Mutating a minibinder against a Streptomyces DUF4288 protein

The target was a DUF4288 domain-containing protein from Streptomyces, and the sequence used here may represent just one domain of it.

Target sequence: MSEIRRDEWVGMTKSARRYEPFWESVRVAEAQGRPVMHVVKVGKFIMQASTDIELAKLFAEHQIFDQDEVGEFDWVPDEFEVLHLRFKNTRTGEWESTIQSISTVPALPDVPK

Its binding site brought together a strand, a neighboring helix and nearby loops. The starting binder was a 68-residue miniprotein with four helices.

Starting binder sequence: SPSDFVVGSLEGYLAALREADTMEEIGAILMALKNYFGMSEEELREAAREYRGIDLEEVEEYFRERRR

This is the structural model for those sequences.
């Protein structure tokens, strides 16, 4: 049962040594109606996750210590579509990078019984 | 629906404070303890000292200096 499906699942991941973009997996999951989680990472810590990207962003923004000089936020995707948080410093007018990021992770597909 | 925003346990965040490598990590964990676990300033100071060995004032000064 799960062992048979486990072999099939492993075959997908092991035989895919070729480069496959992570975002393709997200698009496939969304097309299939599978949930997608937005995972907030701060430095090395995975802190929280949400199915609502705006809640994940809000949580990450609230983790910036000392909000006095924190202005606008900007969420900048990298080449892997991980979103990186920066804020505009209202004293200097410059954009400052943070250690907060959001990775979007699809749920694994169901394993047939 | 409230089920979509996962907040970790208090113990987990305190353990993370112990393991932090950078002031940015320390600051973010302290803000989470404040914002989502309702810690007072006194509680934050005690947690920073007990779990990380740092005074809250040192964290405040680090961010103040960085943003000058």
């Amino acid at each position: 049962m799960s062992e048979i499906r486990r072999d099939e699942w492993v075959g997908m991941t092991k035989s895919a040594r070729r480069y496959e973009p992570f975002w393709e997996s997200v698009r496939v999951a969304e097309a299939q109606g599978r949930p997608v989680m937005h995972v907030v990472k701060v430095g090395k810590f995975i802190m929280q996750a949400s199915t609502d990207i705006e809640l994940a962003k809000l949580f990450a923004e609230h983790q910036i210590f000392d909000q006095d000089e924190v202005g606008e936020f900007d969420w900048v995707p990298d080449e892997f579509e991980v979103l990186h948080l920066r804020f505009k410093n209202t004293r200097t007018g410059e954009w400052e990078s943070t250690i907060q990021s959001i990775s979007t992770v699809p749920a694994l597909p169901d394993v047939p019984k | 629906s409230p089920s979509d925003f996962v907040v970790g346990s208090l113990e987990g965040y305190l353990a993370a404070l112990r393991e932090a490598d950078t002031m940015e990590e320390i600051g973010a964990i302290l803000m989470a303890l404040k914002n989502y676990f309702g810690m007072s300033e006194e509680e934050l100071r005690e947690a920073a000292r007990e779990y990380r060995g740092i005074d809250l004032e040192e964290v405040e000064e680090y961010f103040r200096e960085r943003r000058r």

In the starting model, binder helices 1 and 2 met a stretch of the target containing Lys44, Phe45 and Met47. Helix 2 also reached the target helix bearing Phe59, His62 and Gln63, while helices 2 and 4 both touched the target's loop residue Phe65.

Nothing here was measured in an assay: the structures were predicted, and a computed interface score decided each outcome. Every design was made from, and compared with, the best one so far, called the working design. Mutations always refer to the binder.

Design 1. Glu19Lys and Gly27Asn together made predicted binding weaker. At position 19 in helix 1, lysine kept the backbone hydrogen bond to target Lys44 and the packing against target Phe45. Asn27 in helix 2 added a hydrogen bond to the backbone of target Gln63 and leaned on target Phe65, both of which glycine had only grazed. However, binder Val59 and Arg67 lost their contacts with Phe65. Those losses, or the new positive charge near Lys44, may have outweighed the gains.

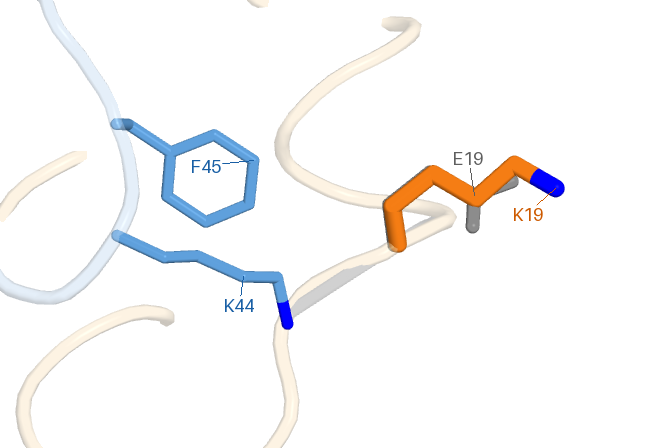
Glu19Lys beside target Lys44 and Phe45, with the old side chain in gray, the new one in orange and target residues in blue. Each close-up shows one of several predicted models, with close polar atoms joined by dashes; the text goes by what most predictions agree on, which may be fewer bonds.

Design 2. With Tyr13Leu and Phe63Val, the modelled interaction stayed about the same. Leu13 in helix 1 still packed against target Met47, although it could not make tyrosine's hydrogen bonds to the Met47 backbone and target Gln48. Val63 in helix 4 still touched target Phe65. Smaller hydrophobic side chains apparently sufficed at these positions, but the starting sequence remained the working design.

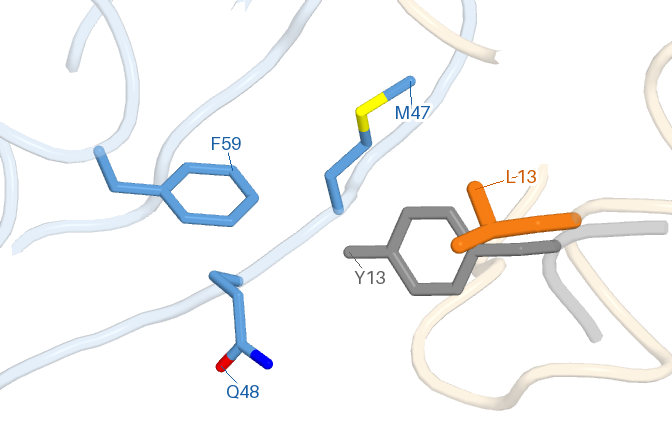
Tyr13Leu with target Met47, Gln48 and Phe59.

Design 3. The pair Asp21Trp and Thr22Gly was computed to be strongly unfavorable. Asp21, in the loop between helices 1 and 2, had formed a salt bridge with target Lys44, whereas Thr22 had no consistent contact. The variant could not be placed on the target with confidence. Losing the negative charge is a plausible cause, though glycine may also have loosened the loop.

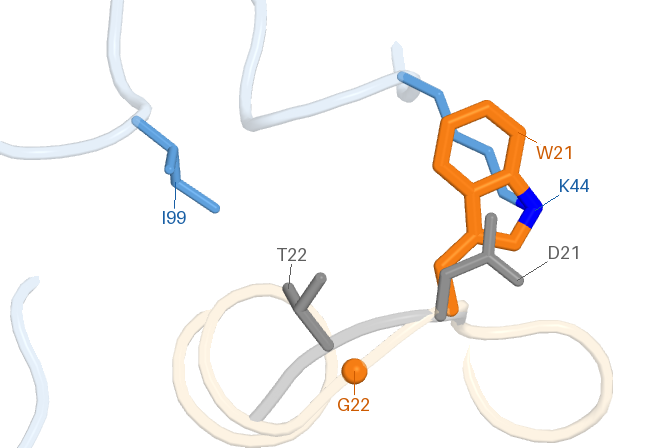
Asp21Trp and Thr22Gly near target Lys44 and Ile99, with the variant laid onto the earlier design's pose.

Design 4. Glu25Asp with Gly27Ser gave a poorer predicted binder. Glu25 in helix 2 had lain against target Gly43, Phe45 and Ile99 while hydrogen bonding to the backbone of target Lys44. Aspartate keeps the charge but is one carbon shorter, so it may not have reached that backbone. Serine also added bulk near target Gln63 and Phe65. The resulting binding geometry was uncertain, and the two effects could not be separated.

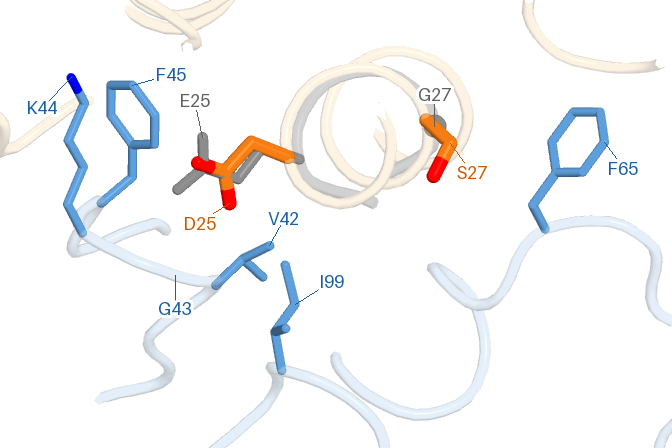
Glu25Asp and Gly27Ser with target Gly43, Lys44, Phe45, Phe65 and Ile99.

Design 5. When Ala16Lys was combined with Ala32Val, the modelled interaction got much stronger. Ala16 in helix 1 had touched only target Phe45, but lysine reached target Met47 as well. In helix 2, valine packed against target Phe59 and Gln63, where alanine had made a backbone hydrogen bond to Gln63. Both larger side chains probably filled space that the alanines had left open, although the credit belongs to the pair.

Elsewhere, binder Ala28 gained a contact with target Val42, Tyr36 with target His62, and Arg67 with target Asn89. Binder Tyr13, Glu25 and Ile29 lost theirs with target Gln48, Ile99 and Met47, respectively. This became the working design.

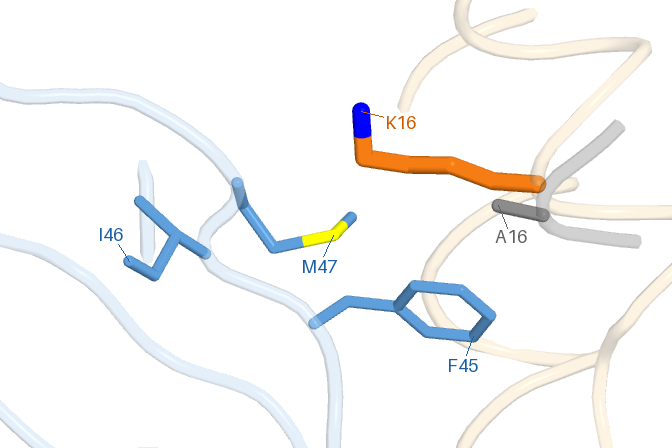
Ala16Lys next to target Phe45, Ile46 and Met47.

Design 6. Asp4Glu left predicted binding essentially unchanged. Asp4, near the binder's N-terminus, had only brushed target Ser50, Thr51, Asp52 and Leu55, and glutamate found no lasting partner. A conservative swap at the fringe of the interface seemed to matter little, and it was not kept.

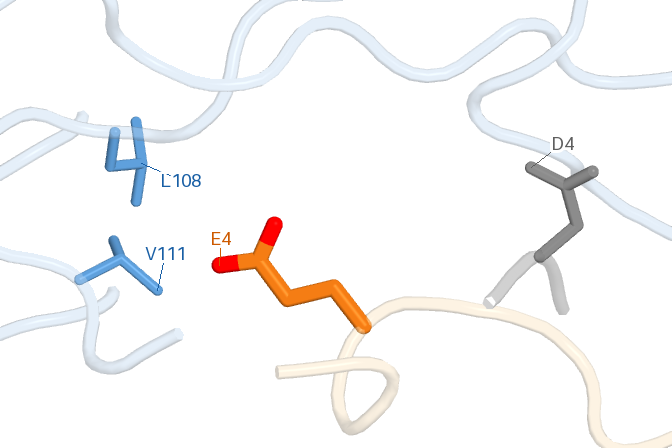
Asp4Glu with target Leu108 and Val111, with the old binder laid onto the new pose.

Design 7. Met31Phe was far inferior by the score. Met31 in helix 2 had packed against target Gln63 and Phe65, and with phenylalanine there the model gave no reliable arrangement of the complex. An aromatic ring might seem a natural partner for Phe65, but it is wide and rigid, and perhaps could not fit where a flexible, unbranched chain did.

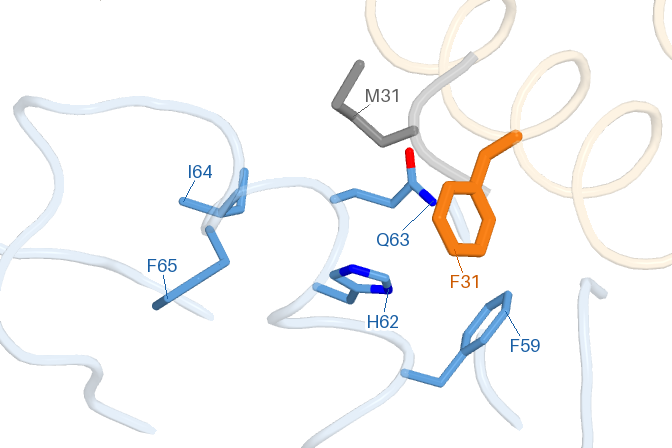
Met31Phe with target Phe59, His62, Gln63, Ile64 and Phe65.

Design 8. Introducing Ala20Leu and Glu25Trp made predicted binding much weaker. Both original residues had rested on target Phe45, Ala20 from the loop and Glu25 from helix 2. The mutations put more bulk on that same ring and removed the carboxylate that bonded to the backbone of target Lys44. Crowding or the lost bond could explain why no dependable pose emerged.

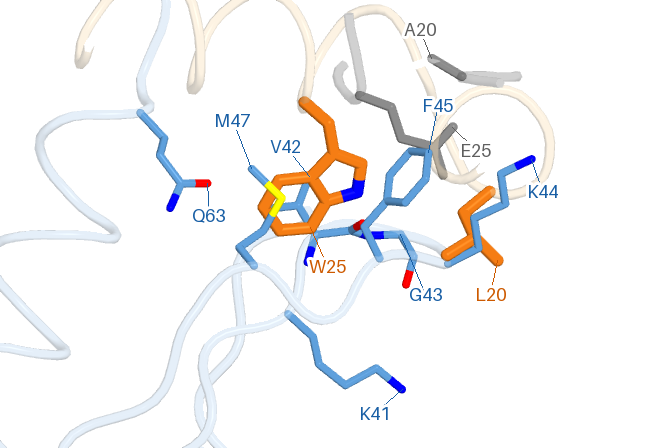
Glu25Trp and Ala20Leu near target Gly43, Lys44 and Phe45, with the variant laid onto the earlier design's pose.

Design 9. Ala20Trp on its own produced a much poorer predicted binder. Alanine's methyl group had sat directly against target Phe45, while the tryptophan variant had no well-defined placement. Taken with design 8, this suggested that position 20 had room only for something small.

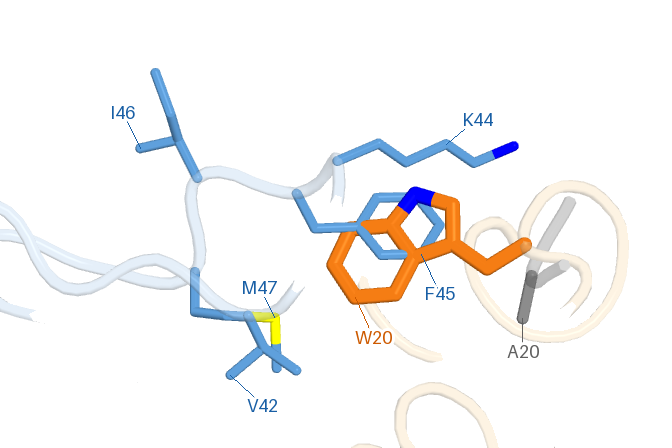
Ala20Trp near target Lys44, Phe45 and Met47, with the variant laid onto the earlier design's pose.

Design 10. After Tyr36Leu, the modelled interaction was far weaker. Tyr36 in helix 2 had packed against target Phe59 and His62 and hydrogen bonded to His62. Leucine kept none of this and merely skimmed target Gln48, as the binder shifted on the target. Hydrophobicity alone was apparently not enough here: the ring and its hydroxyl probably helped to fix the binder's position.

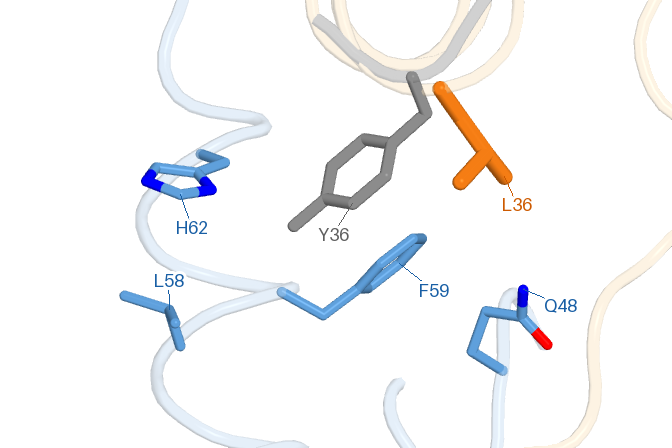
Tyr36Leu with target Gln48, Leu58, Phe59 and His62.

Design 11. Glu25Val was computed to be highly unfavorable. Glutamate had packed against target Gly43 and Phe45 and bonded to the backbone of target Lys44, whereas the valine variant's pose was unresolved. Valine is short, branched and unable to hydrogen bond through its side chain. Along with the aspartate and tryptophan variants, it pointed to a need for both reach and a hydrogen bond acceptor.

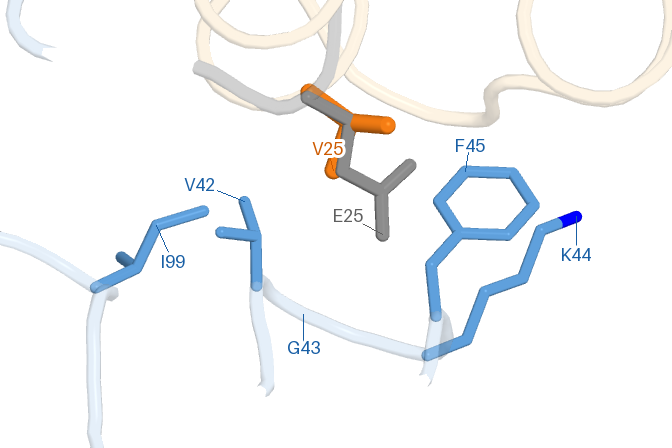
Glu25Val near target Gly43, Lys44 and Phe45, with the variant laid onto the earlier design's pose.

Design 12. The combination of Met31Glu and Glu60Lys was inferior by the score. Glu31 preserved the packing against target Gln63 and Phe65 and added a hydrogen bond to the backbone of target Asp66. Lys60 in helix 4 still touched Phe65. Binder Tyr13 also regained its bond to target Gln48, and binder Leu30 reached Phe65. These contacts did not explain the decline, though partly burying a carboxylate near the acidic Asp66 may have been costly.

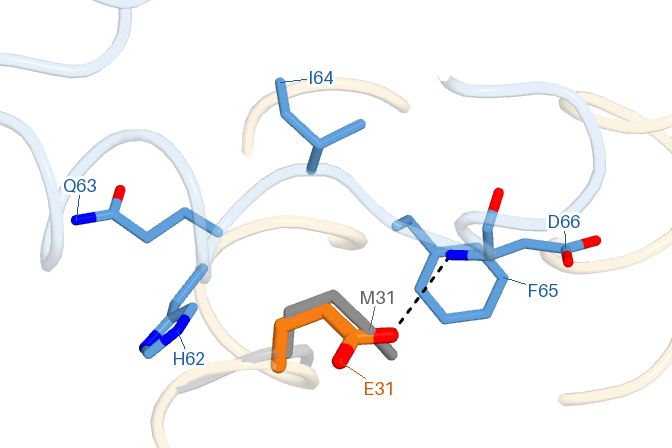
Met31Glu with target Gln63, Phe65 and Asp66.

Design 13. Predicted binding was weaker with Lys16Val. Valine still touched target Phe45 but, like the original alanine, fell short of target Met47. This suggested that lysine was useful for its long hydrocarbon stem, which could lie across both hydrophobic residues and leave its charged tip free to face solvent.

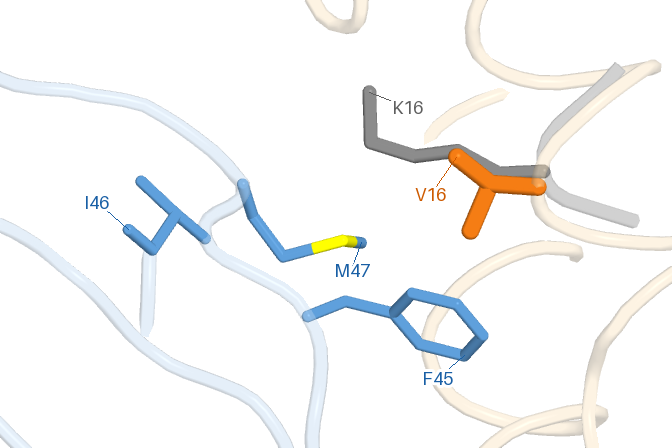
Lys16Val next to target Phe45, Ile46 and Met47.

Design 14. Ala47Val yielded a better predicted binder. Neither alanine nor valine at this position in helix 3 made a persistent contact with the target, so the interface contacts offered no explanation. Valine may have changed how the binder's own helices packed, but that is conjecture. The mutation joined Lys16 and Val32 in the working design.

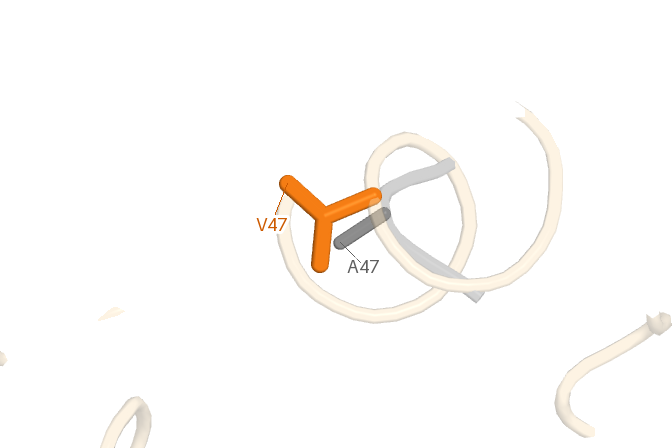
Ala47Val, with no target residue close enough to be drawn.

Design 15. With Pro2Leu and Glu60Arg, the modelled interaction got weaker. Pro2 had no regular partner, and leucine made only glancing contact with target Met37. Arg60 packed against target Phe65 as glutamate had. Binder Asp21, Glu25 and Ile29 gained packing on target Lys44, Val42 and Met47, respectively, but binder Tyr36 lost its packing on target His62. That loss may have mattered, as may the charge reversal at position 60 shared with design 12.

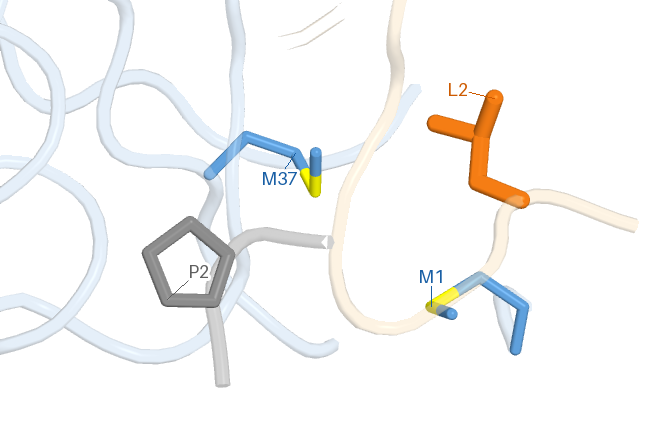
Pro2Leu near target Met1 and Met37, with the old binder laid onto the new pose.

Design 16. Glu25Trp together with Arg67Glu was markedly inferior by the score. Glu25 had engaged target Lys44 and Phe45. Arg67, at the end of helix 4, had hydrogen bonded to the backbone of target Phe65 and Asp66, and through its own backbone to target Asn89. The variant could not be positioned reliably. Glutamate cannot donate arginine's side-chain hydrogen bonds, but given the earlier results at position 25, tryptophan alone might account for the drop.

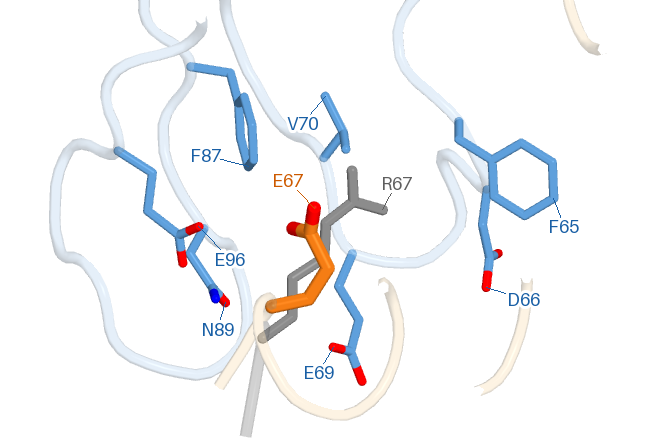
Arg67Glu near target Phe65, Asp66, Glu69 and Asn89, with the variant laid onto the earlier design's pose.

Design 17. For Asp21Phe, predicted binding was far weaker. The mutation removed the charge needed for the salt bridge with target Lys44, and the model no longer settled on a credible complex. Unlike design 3, this isolated position 21. The ion pair probably mattered, although the cost of a bulky ring in the loop could have contributed.

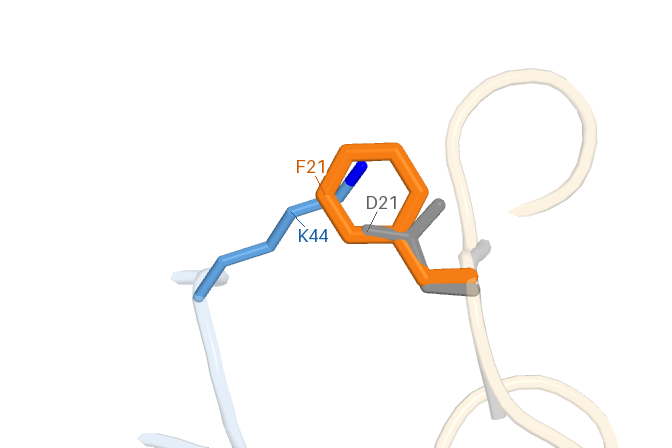
Asp21Phe beside target Lys44, with the variant laid onto the earlier design's pose.

Design 18. Lys16Tyr plus Asp21Tyr made a far poorer predicted binder. Lys16 had spanned target Phe45 and Met47, Asp21 had paired with target Lys44, and with tyrosines in their place the pose was in doubt. Since an aromatic residue at position 21 had been damaging by itself, this said little about tyrosine at position 16.

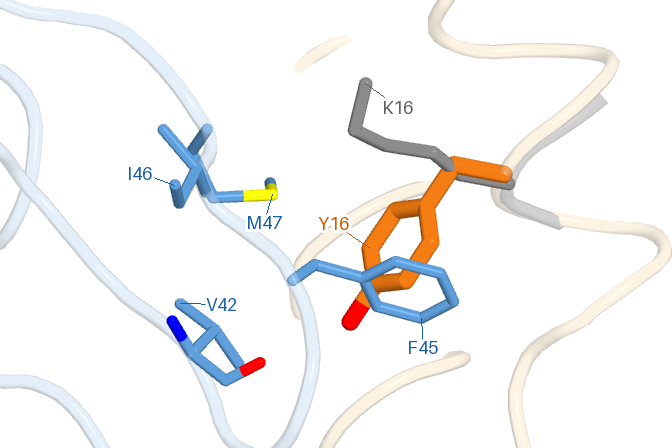
Lys16Tyr near target Phe45, Ile46 and Met47, with the variant laid onto the earlier design's pose.

Design 19. Pro2Phe and Leu56Ala were computed to be very unfavorable as a pair. Phe2 gained packing against target Met37, as did binder Asp21 against target Lys44, while Ala56 in helix 4 lost leucine's faint contact with target Phe65. Such modest changes did not account for so large a fall. Leu56 may have supported the binder's own core, but it was never mutated alone.

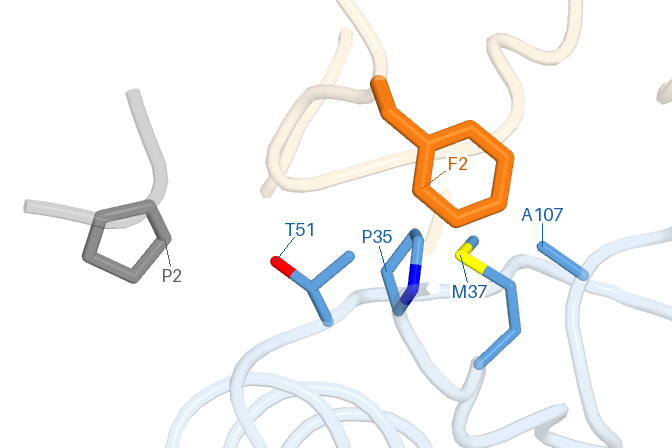
Pro2Phe near target Pro35, Met37, Thr51 and Ala107, with the old binder laid onto the new pose.

The best design overall was design 14, carrying Ala16Lys, Ala32Val and Ala47Val. It was a much better predicted binder than the starting sequence, and its interface was modelled with confidence.

Final binder sequence: SPSDFVVGSLEGYLAKLREADTMEEIGAILMVLKNYFGMSEEELREVAREYRGIDLEEVEEYFRERRR

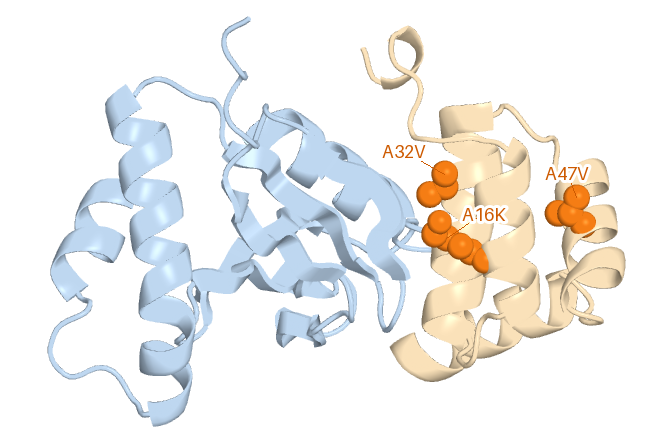
The whole final complex, with the target in pale blue, the binder in pale orange and the side chains that differ from the start as orange spheres.

Around target Lys44, Phe45 and Met47, the predictions favored aspartate at binder position 21 for the salt bridge and glutamate at 25 to reach the target's backbone. They also favored a small residue at 20 and a long, flexible one such as lysine at 16.

Against target Phe59, His62, Gln63 and Phe65, they favored tyrosine at binder position 36 for packing and hydrogen bonding, and flexible, nonpolar methionine at 31. Valine at 32 belonged to the favored set too, though it was introduced only alongside Lys16. Away from the interface, valine was preferred to alanine at 47. Binder position 4 tolerated a conservative swap, and 13 and 63 jointly accepted smaller hydrophobic residues.

The changes to avoid, by these predictions, were aromatic rings at binder positions 20, 21 and 31, loss of the Tyr36 ring, and replacement of Glu25. Larger residues at 27 and positive charges at 60 also looked doubtful, though they were seen only in pairs. Overall, the models favored a binder that kept its polar anchors and covered the target's hydrophobic residues with side chains sized to the available space.